# A nanobody against an actinomycete phospholipase

The target was a phospholipase from Actinomycetes, or possibly one domain of it: MTEHHHHYGTSEPGSVILELGEGIGALVLDAPPDLAGQEIEISPSEGGPRTHSMVRERHTGVRTVYAAVYPVLAAGDYVVWRQDGSQAGQVTIRGGQASRFRWPEVTPAGLA

The starting binder was a nanobody: QVQLVESGGGLVQAGDSLRLSCAASGRPLKFLMVGWFRQAPGKERERVASIIPQFDVADYADSVKGRFTISRDNAKRTLYLQMNTLKPEDTAVYYCAAIRSATNTYWGQGTQVTVSS

This is the structural model for those sequences.
């Protein structure tokens, strides 16, 4: 038999959990409606490859929100990137927890 | 200390629907993610659909979006996957998973779904 008494989660993007060690979390990134359909990139603050998720309309009970979801992330600090390459902010992903990041809003009267 | 038991798999024809269930027993733990994964022969296991319970947010792989719906009944401790418009490419063993951390993940035994053309 193979050395495949692999644990069930050892071999796919969903199986990345075992490769990331014990610290995995998730991120829900709330965005304004005008970002719907756009890919939002994040990357580890210490450096590393970017990952992305699309902002989509989502229904949570009786309300509608726009969010990008990153269902499996290594725990650590992340930079959230704007489309122009500047930083939108930072977020810490804790192992075993989901985190929420709110896209910075531009005030309605302009930037005060 | 959590056991997950899948049911509802079977042999169906392309275009058919199927509903998978996953019943949890044991300690009522809080999870980072609950969801459905699948593994086709010769391929790696992939996430199909998941819920982040903390925010009640569902997410789907692109290959199933619009066709599959994940849902749950917390009172019954049961996770569901409604699979509509099944294609031969959906043939796989489907696994329920409840993930607390990288070292504390619970998997079901899997249920076979076979879609013939």
């Amino acid at each position: 038999m193979t050395e495949h008494h692999h644990h069930y989660g050892t071999s796919e993007p969903g199986s990345v959990i075992l490769e990331l060690g014990e610290g995995i979390g998730a991120l829900v990134l709330d965005a304004p409606p005008d970002l719907a359909g756009q890919e939002i990139e994040i990357s580890p603050s210490e450096g590393g490859p970017r990952t992305h998720s699309m902002v989509r309309e989502r229904h949570t009970g009786v309300r509608t929100v726009y969010a990008a979801v990153y269902p499996v992330l290594a725990a650590g600090d992340y930079v959230v990137w704007r489309q122009d390459g500047s930083q939108a902010g930072q977020v810490t992903i804790r192992g075993g927890q989901a985190s929420r990041f709110r896209w910075p809003e531009v005030t309605p009267a302009g930037l005060a | 200390q959590v056991q997950l038991v899948e049911s509802g798999g079977g042999l169906v024809q392309a275009g058919d629907s199927l509903r998978l269930s996953c019943a949890a027993s044991g300690r009522p733990l809080k999870f980072l993610m609950v969801g459905w994964f699948r593994q086709a022969p010769g391929k790696e296991r992939e996430r199909v659909a998941s819920i982040i319970p903390q925010f009640d947010v569902a997410d789907y792989a692109d290959s199933v979006k619009g066709r599959f719906t994940i849902s749950r009944d917390n009172a019954k401790r049961t996770l569901y996957l409604q699979m509509n418009t099944l294609k031969p490419e959906d043939t796989a063993v489907y696994y329920c998973a409840a993930i607390r951390s990288a070292t504390n993940t619970y998997w079901g035994q899997g249920t076979q779904v076979t879609v013939s053309s």

All structures and binding effects described here were computed, not measured. Numbering runs sequentially along each chain, without an antibody scheme.

The site lay mostly on the target's strands. From the binder's CDR1 and CDR2 loops, Leu32, Ile52 and Phe55 covered a largely nonpolar patch around target Gly25, Ala26, Val28 and Ala98, while CDR3 rested against target Ile17 and Ile24. Binder Asp59 and Asp62 formed salt bridges with target Arg58 and Arg56, respectively. Each round mutated the working design, meaning the best binder so far.

## Round 1

Ser50His, Phe55Tyr, Arg100Tyr and Thr103Ile were tried together. Phe55 had packed against target Val28, Ala98, Ser99 and Arg100; the other three made little or no contact.

These mutations likely disfavored complex formation and were dropped. The variant could not be placed reliably, so contacts offered no explanation.

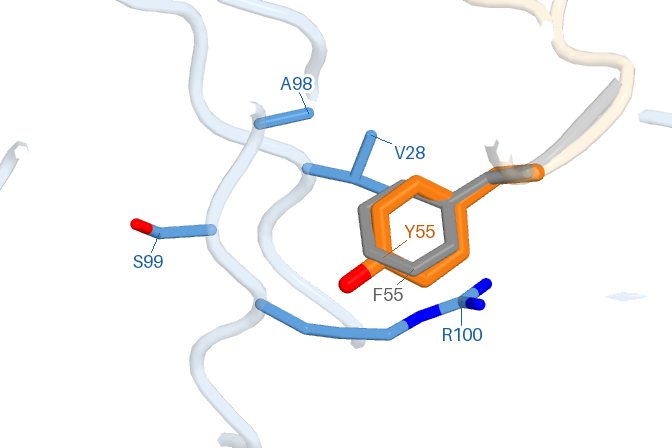
Phe55Tyr is overlaid on the earlier pose, with the old side chain gray, the new one orange, and target Val28, Ala98, Ser99 and Arg100 blue. In every panel, a dashed line is a polar contact in that particular model; a bond that most other predictions lack is treated as absent in the text.

## Round 2

Leu32Gln, Ser50Val and Ile99Glu accompanied Phe55Tyr. Leu32 had covered target residues 24–26 and 96–98, and Ile99 had touched target Ile17.

Our model suggested that the set hindered recognition of the target, so the starting design stayed. No dependable structure emerged, but polar side chains may have suited these nonpolar contacts poorly.

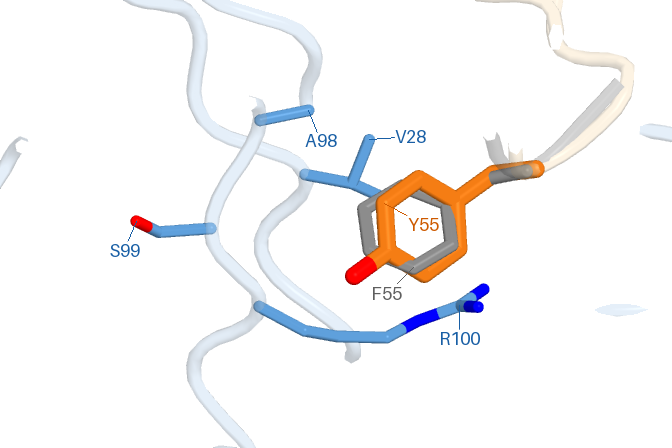
Phe55Tyr is overlaid on the earlier pose beside target Val28, Ala98, Ser99 and Arg100.

## Round 3

The mutations were Ser50Tyr, Ala58Glu, Ser101Gly and Ala102Ser. Ser50 had grazed target Pro71, and Ala58's backbone had hydrogen-bonded to target Arg58. Ala102 had packed against target Ile17 and Ile24, which Ser101 only brushed.

This variant was predicted to be a far stronger binder and became the working design. Tyr50 lay against target Val69 and Pro71, and Gly101 formed a backbone-to-backbone hydrogen bond with target Ile24. Glu58 kept the existing backbone bond, while Ser102 made only glancing contact. The binder shifted, loosening Ile52, Asp59 and Ile99 from target Ala26, Val69 and Ile17, respectively.

The aromatic ring probably covered surface beyond serine's reach, and glycine may have let the backbones approach, though neither effect was isolated.

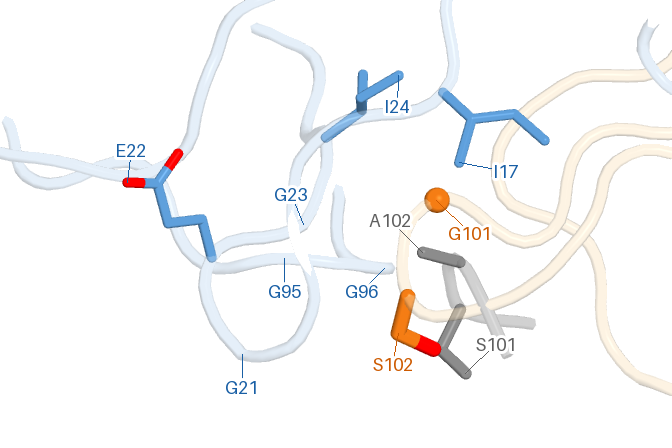
Ala102Ser and Ser101Gly are shown with target Ile17, Gly23, Ile24, Gly95 and Gly96.

## Round 4

Next came Ile52Leu, Pro53Val, Phe55Leu and Ser102Thr. Of the old residues, only Phe55 had packed closely, against target Val28 and residues 98–100.

In this model, the mutations appeared to leave the nanobody better at binding, and all were kept. Leu52 met target Ala26, Leu55 retained target Val28 and Ala98, and Thr102 reached target Gly95; Val53 made no lasting contact. In the shifted pose, Gln54 gained a hydrogen bond to the backbone of target Gly96 but stopped packing against target Ala98, and Leu32 drew away from target Ala26. The leucines may have fitted this patch of small residues more snugly.

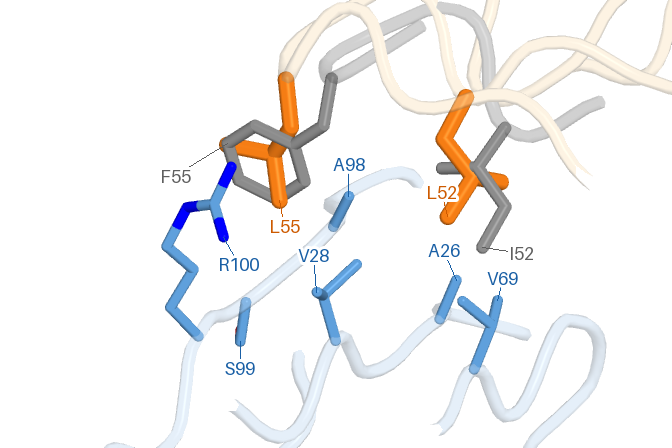
Phe55Leu and Ile52Leu are shown with target Ala26, Val28, Val69 and Ala98.

## Round 5

This round combined Tyr50Ser, Glu58Thr and Gly101Ser. Tyr50 had covered target Val69 and Pro71, while the backbones of Glu58 and Gly101 had bonded to target Arg58 and Ile24.

The combination likely disfavored complex formation strongly and was discarded. Its pose was uncertain, but it reversed two mutations from round 3, suggesting that Tyr50, Gly101 or both mattered.

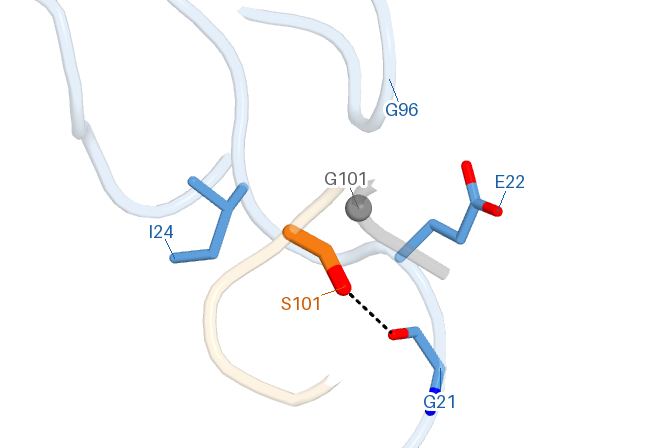
Gly101Ser is shown with target Gly21, Glu22, Ile24 and Gly96.

## Round 6

Leu32Lys came with Thr103Val and Thr105Val. Leu32 had sat against target Gly25 and residues 96–98; the threonines made at most faint contact.

Our model suggested that these mutations greatly hindered recognition, and they were dropped. No trustworthy placement was found. Burying lysine's charge where leucine had been was a plausible cost.

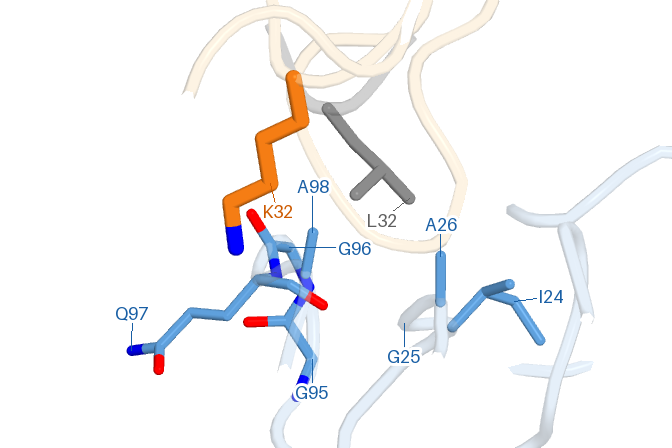
Leu32Lys is overlaid on the earlier pose near target residues 24–26 and 95–98.

## Round 7

The set was Leu32Val, Leu55Pro, Glu58Ile and Asp59Gly. Both leucines had touched target Ala98, and both acidic residues had engaged target Arg58.

The variant was predicted to be a far weaker binder and was set aside. Its contacts were unresolved, but glycine could not preserve Asp59's salt bridge, and proline may have distorted CDR2.

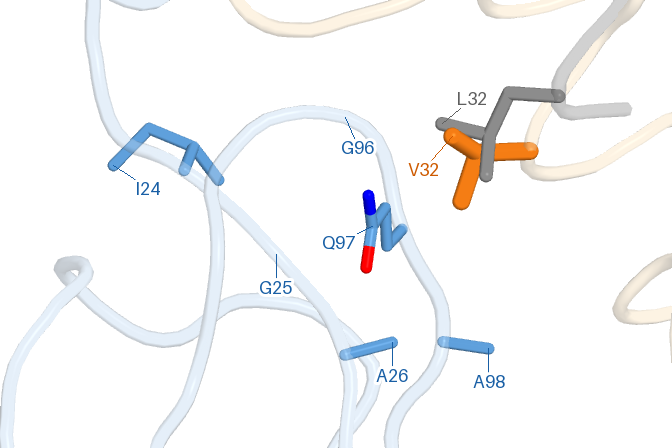
Leu32Val is shown with target residues 24–26 and 96–98.

## Round 8

Glu58Tyr was joined by Asn104Gly and Thr105Asp. Only Glu58 had made steady contact, through its backbone bond to target Arg58.

In this model, the mutations appeared to improve binding, and they entered the working design. The pose shifted, bringing Leu55 against target Arg100. Tyr58 merely brushed target Arg58, and Gly104 and Asp105 had no consistent partner. The mutated residues' own contacts did not explain the gain, which may have been indirect.

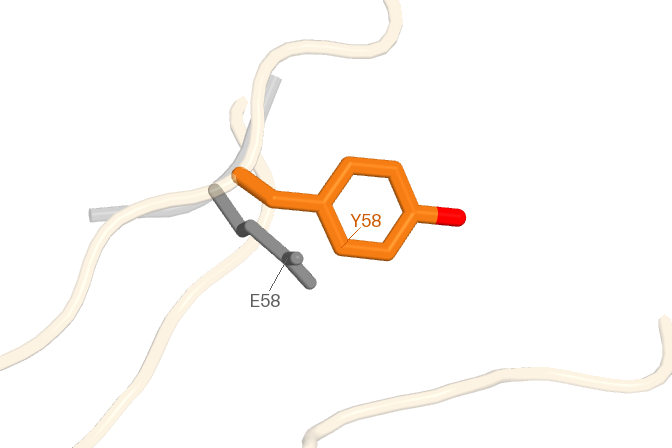
Glu58Tyr is shown with no target residue close enough to draw.

## Round 9

The mutations were Leu32Phe, Gln54Pro, Val57Ala and Thr102Ser. Gln54 had hydrogen-bonded to the backbone of target Gly96 and Ala98. Leu32, Val57 and Thr102 had touched target Gly25, Val28 and Gly95, respectively.

Together they likely disfavored complex formation by a wide margin, and none was kept. Although the model settled on no pose, proline lacks glutamine's amide side chain, so lost hydrogen bonding may have contributed.

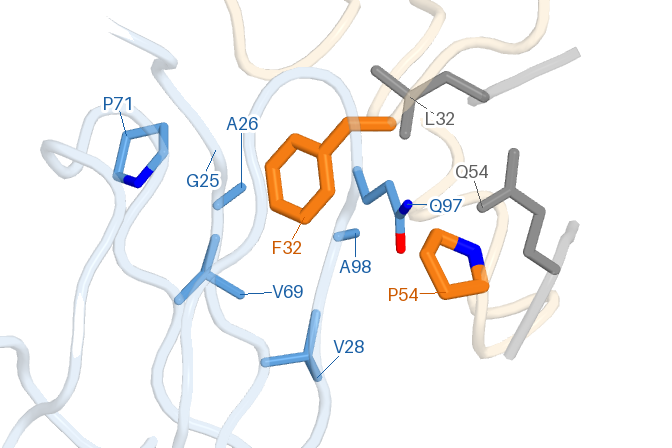
Leu32Phe and Gln54Pro are shown with target Gly25, Ala26, Val28, Gln97 and Ala98.

## Round 10

Leu32Phe returned with Tyr50Leu, Arg100Phe and Gly101Ser. Binder Arg100 had only grazed target Gly96, whereas Leu32, Tyr50 and Gly101 had engaged target Gly25, Pro71 and Ile24, respectively.

Our model suggested that this set severely hindered recognition, and it was rejected. With three interface residues changed and no reliable structure, the cause could not be assigned.

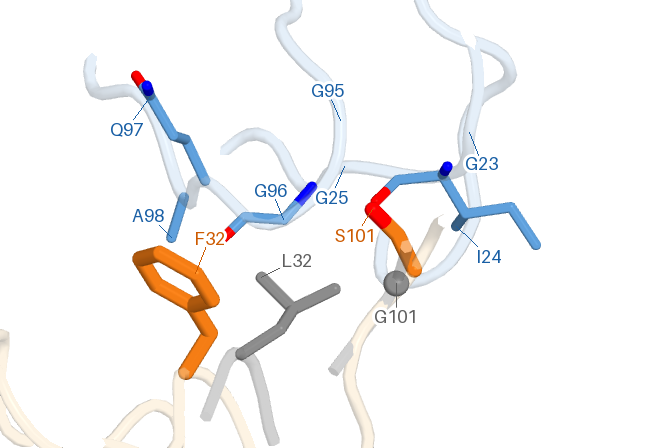
Leu32Phe and Gly101Ser are overlaid on the earlier pose near target residues 23–25 and 95–98.

## Round 11

Leu52Met, Leu55Arg and Thr102Ala followed. Leu52 had touched target Ala26, Leu55 target Val28, Ala98 and Arg100, and Thr102 target Gly95.

The variant was computed to be a much weaker binder and was dropped. In a shifted pose, Met52 added target Pro71 and Ala98, and Gln54 reached target Gln97. Arg55 kept target Val28 and hydrogen-bonded to the backbone of target Ala98, while Ala102 made only slight contact. Repulsion between Arg55 and target Arg100, or the loss of threonine's packing, may have outweighed the new contacts.

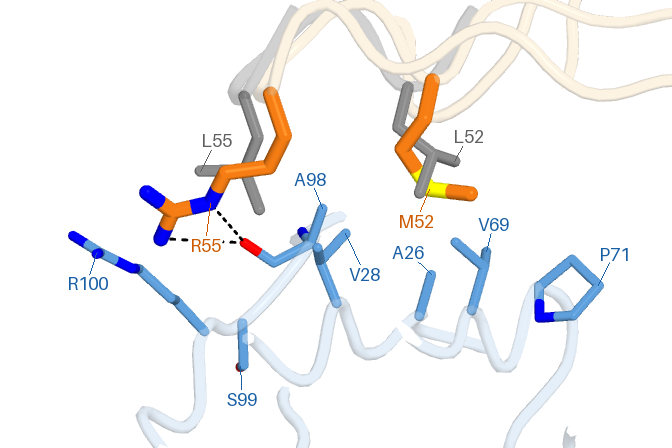
Leu55Arg and Leu52Met are shown with target Ala26, Val28, Pro71, Ala98 and Arg100.

## Round 12

This round combined Leu55Ser, Asp59Phe, Arg100Asn and Gly101Thr. Leu55 had covered target Val28, Asp59 had paired with target Arg58, and Gly101 had bonded to target Ile24; binder Arg100 was peripheral.

In this model, the set appeared to leave the nanobody far worse at binding, and it was discarded. The geometry was uncertain, but packing, charge pairing and backbone approach could all have suffered.

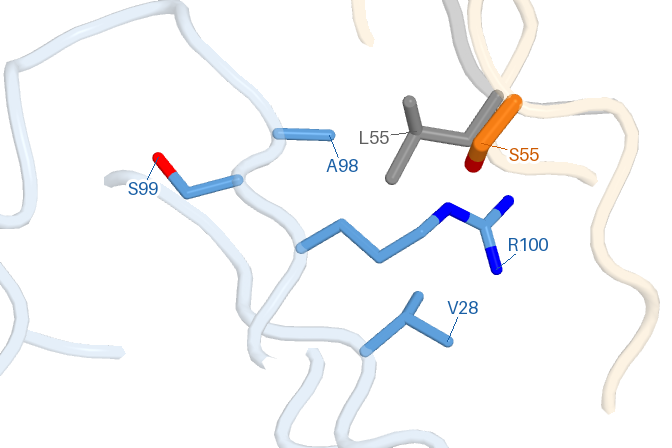
Leu55Ser is overlaid on the earlier pose beside target Val28, Ala98, Ser99 and Arg100.

## Round 13

The mutations were Leu55Lys, Val57Ile, Tyr58Asn and Arg100Lys. Leu55 and Val57 had shared target Val28; the other two only skimmed the target.

They likely disfavored complex formation and were not retained. The pose shifted, with Ile57 still on target Val28 and Asn58 and Lys100 still marginal. Lys55 packed against target Val28 and Ala98 but placed its positive charge near target Arg100, again suggesting repulsion.

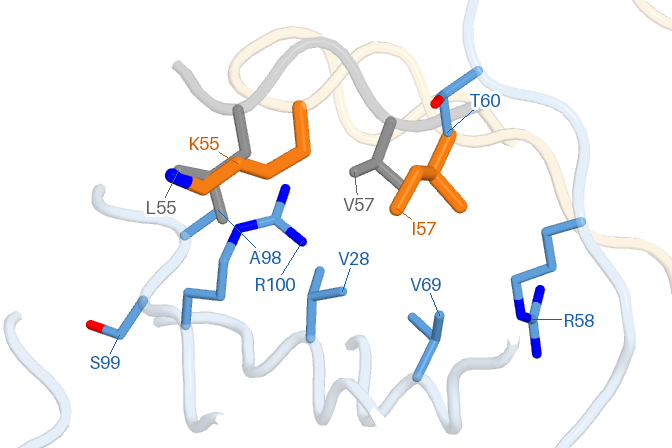
Leu55Lys and Val57Ile are shown with target Val28, Val69, Ala98 and Arg100.

## Round 14

Tyr50Ser was tried with Gln54Glu and Leu55Phe. Tyr50 had covered target Val69 and Pro71, Gln54 had bonded to target Gly96 and Ala98, and Leu55 had rested on target Val28.

Our model suggested that the trio greatly hindered recognition, so the working design stood. The binder shifted, and Phe55 recovered its original contacts, but Ser50 had no steady partner and Glu54 only grazed target Ala98. Lost ring packing probably contributed, as did charged glutamate's inability to donate hydrogen bonds from its side chain.

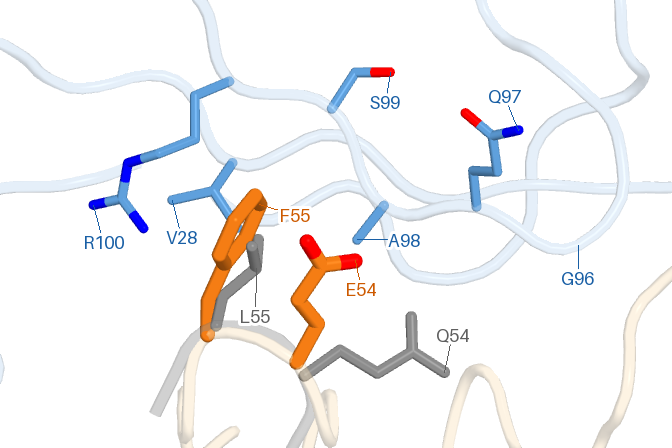
Leu55Phe and Gln54Glu are shown with target Val28 and residues 96–100.

## Round 15

Next were Leu32Ile, Leu52Ile and Gly101Thr. The old residues had contacted target Gly25, Ala26 and Ile24, respectively.

This variant was expected to be a far weaker binder and was rejected. It could not be positioned with confidence. All three replacements branch at the beta carbon, and bulk so near the backbone may have obstructed a close approach.

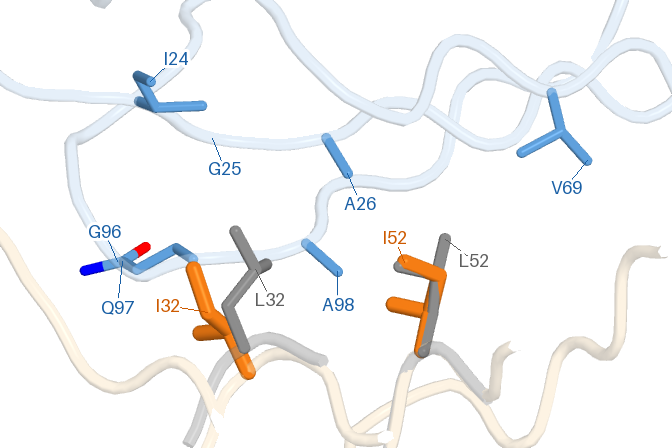
Leu32Ile and Leu52Ile are overlaid on the earlier pose near target Val69 and residues 24–26 and 96–98.

## Round 16

Tyr50Ser, Leu55Tyr and Thr102Ala were combined. Tyr50 had touched target Val69 and Pro71, Leu55 target Val28, Ala98 and Arg100, and Thr102 target Gly95.

In this model, the mutations appeared to make binding much worse, and they were dropped. Tyr55 packed against target Ala98 and Arg100 and hydrogen-bonded to the former's backbone, but Ser50 and Ala102 largely disengaged. As the pose shifted, Gln54 lost its bond to target Gly96 and Val57 left target Val28. These losses probably outweighed the new bond.

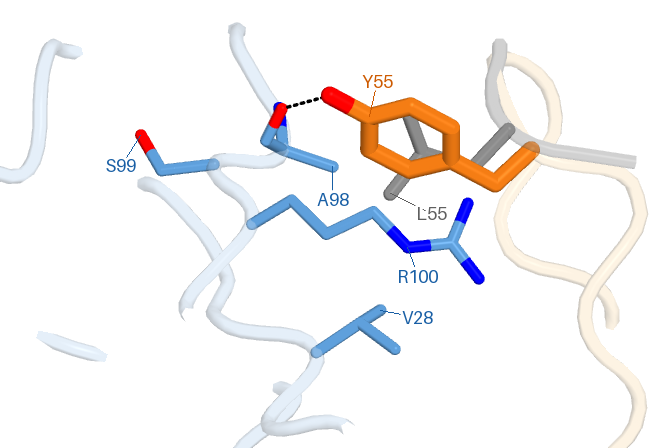
Leu55Tyr is shown with target Val28, Ala98, Ser99 and Arg100.

## The final design and the target's preferences

The best design carried the mutations of rounds 3, 4 and 8 and was predicted to bind far better than the start: QVQLVESGGGLVQAGDSLRLSCAASGRPLKFLMVGWFRQAPGKERERVAYILVQLDVYDYADSVKGRFTISRDNAKRTLYLQMNTLKPEDTAVYYCAAIRGTTGDYWGQGTQVTVSS

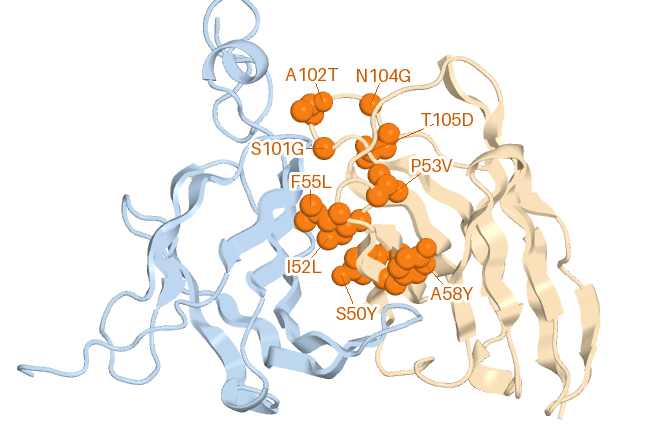
The final complex is shown with the target pale blue, the binder pale orange, and side chains that differ from the start as orange spheres.

The predictions favored aliphatic side chains on the central patch: Leu32 against target Gly25 and residues 96–98, Leu52 against target Ala26, and Leu55 and Val57 around target Val28. Beside them, aromatic Tyr50 covered target Val69 and Pro71, with Met33 also touching that proline.

They also favored hydrogen bonds to the target's backbone, from Gln54's amide to target Gly96 and Ala98, and from Gly101's backbone to target Ile24, with Thr102 packed against target Gly95. Acidic Asp59 and Asp62 paired with target Arg58 and Arg56, although Asp62 was never varied.

Because mutations always came in groups, each positional preference remained an inference. With that caution, the predictions argued against replacing Leu32 or Gln54, shrinking Tyr50 or Thr102, adding a side chain at binder position 101, and placing positive charge at binder position 55 beside target Arg100.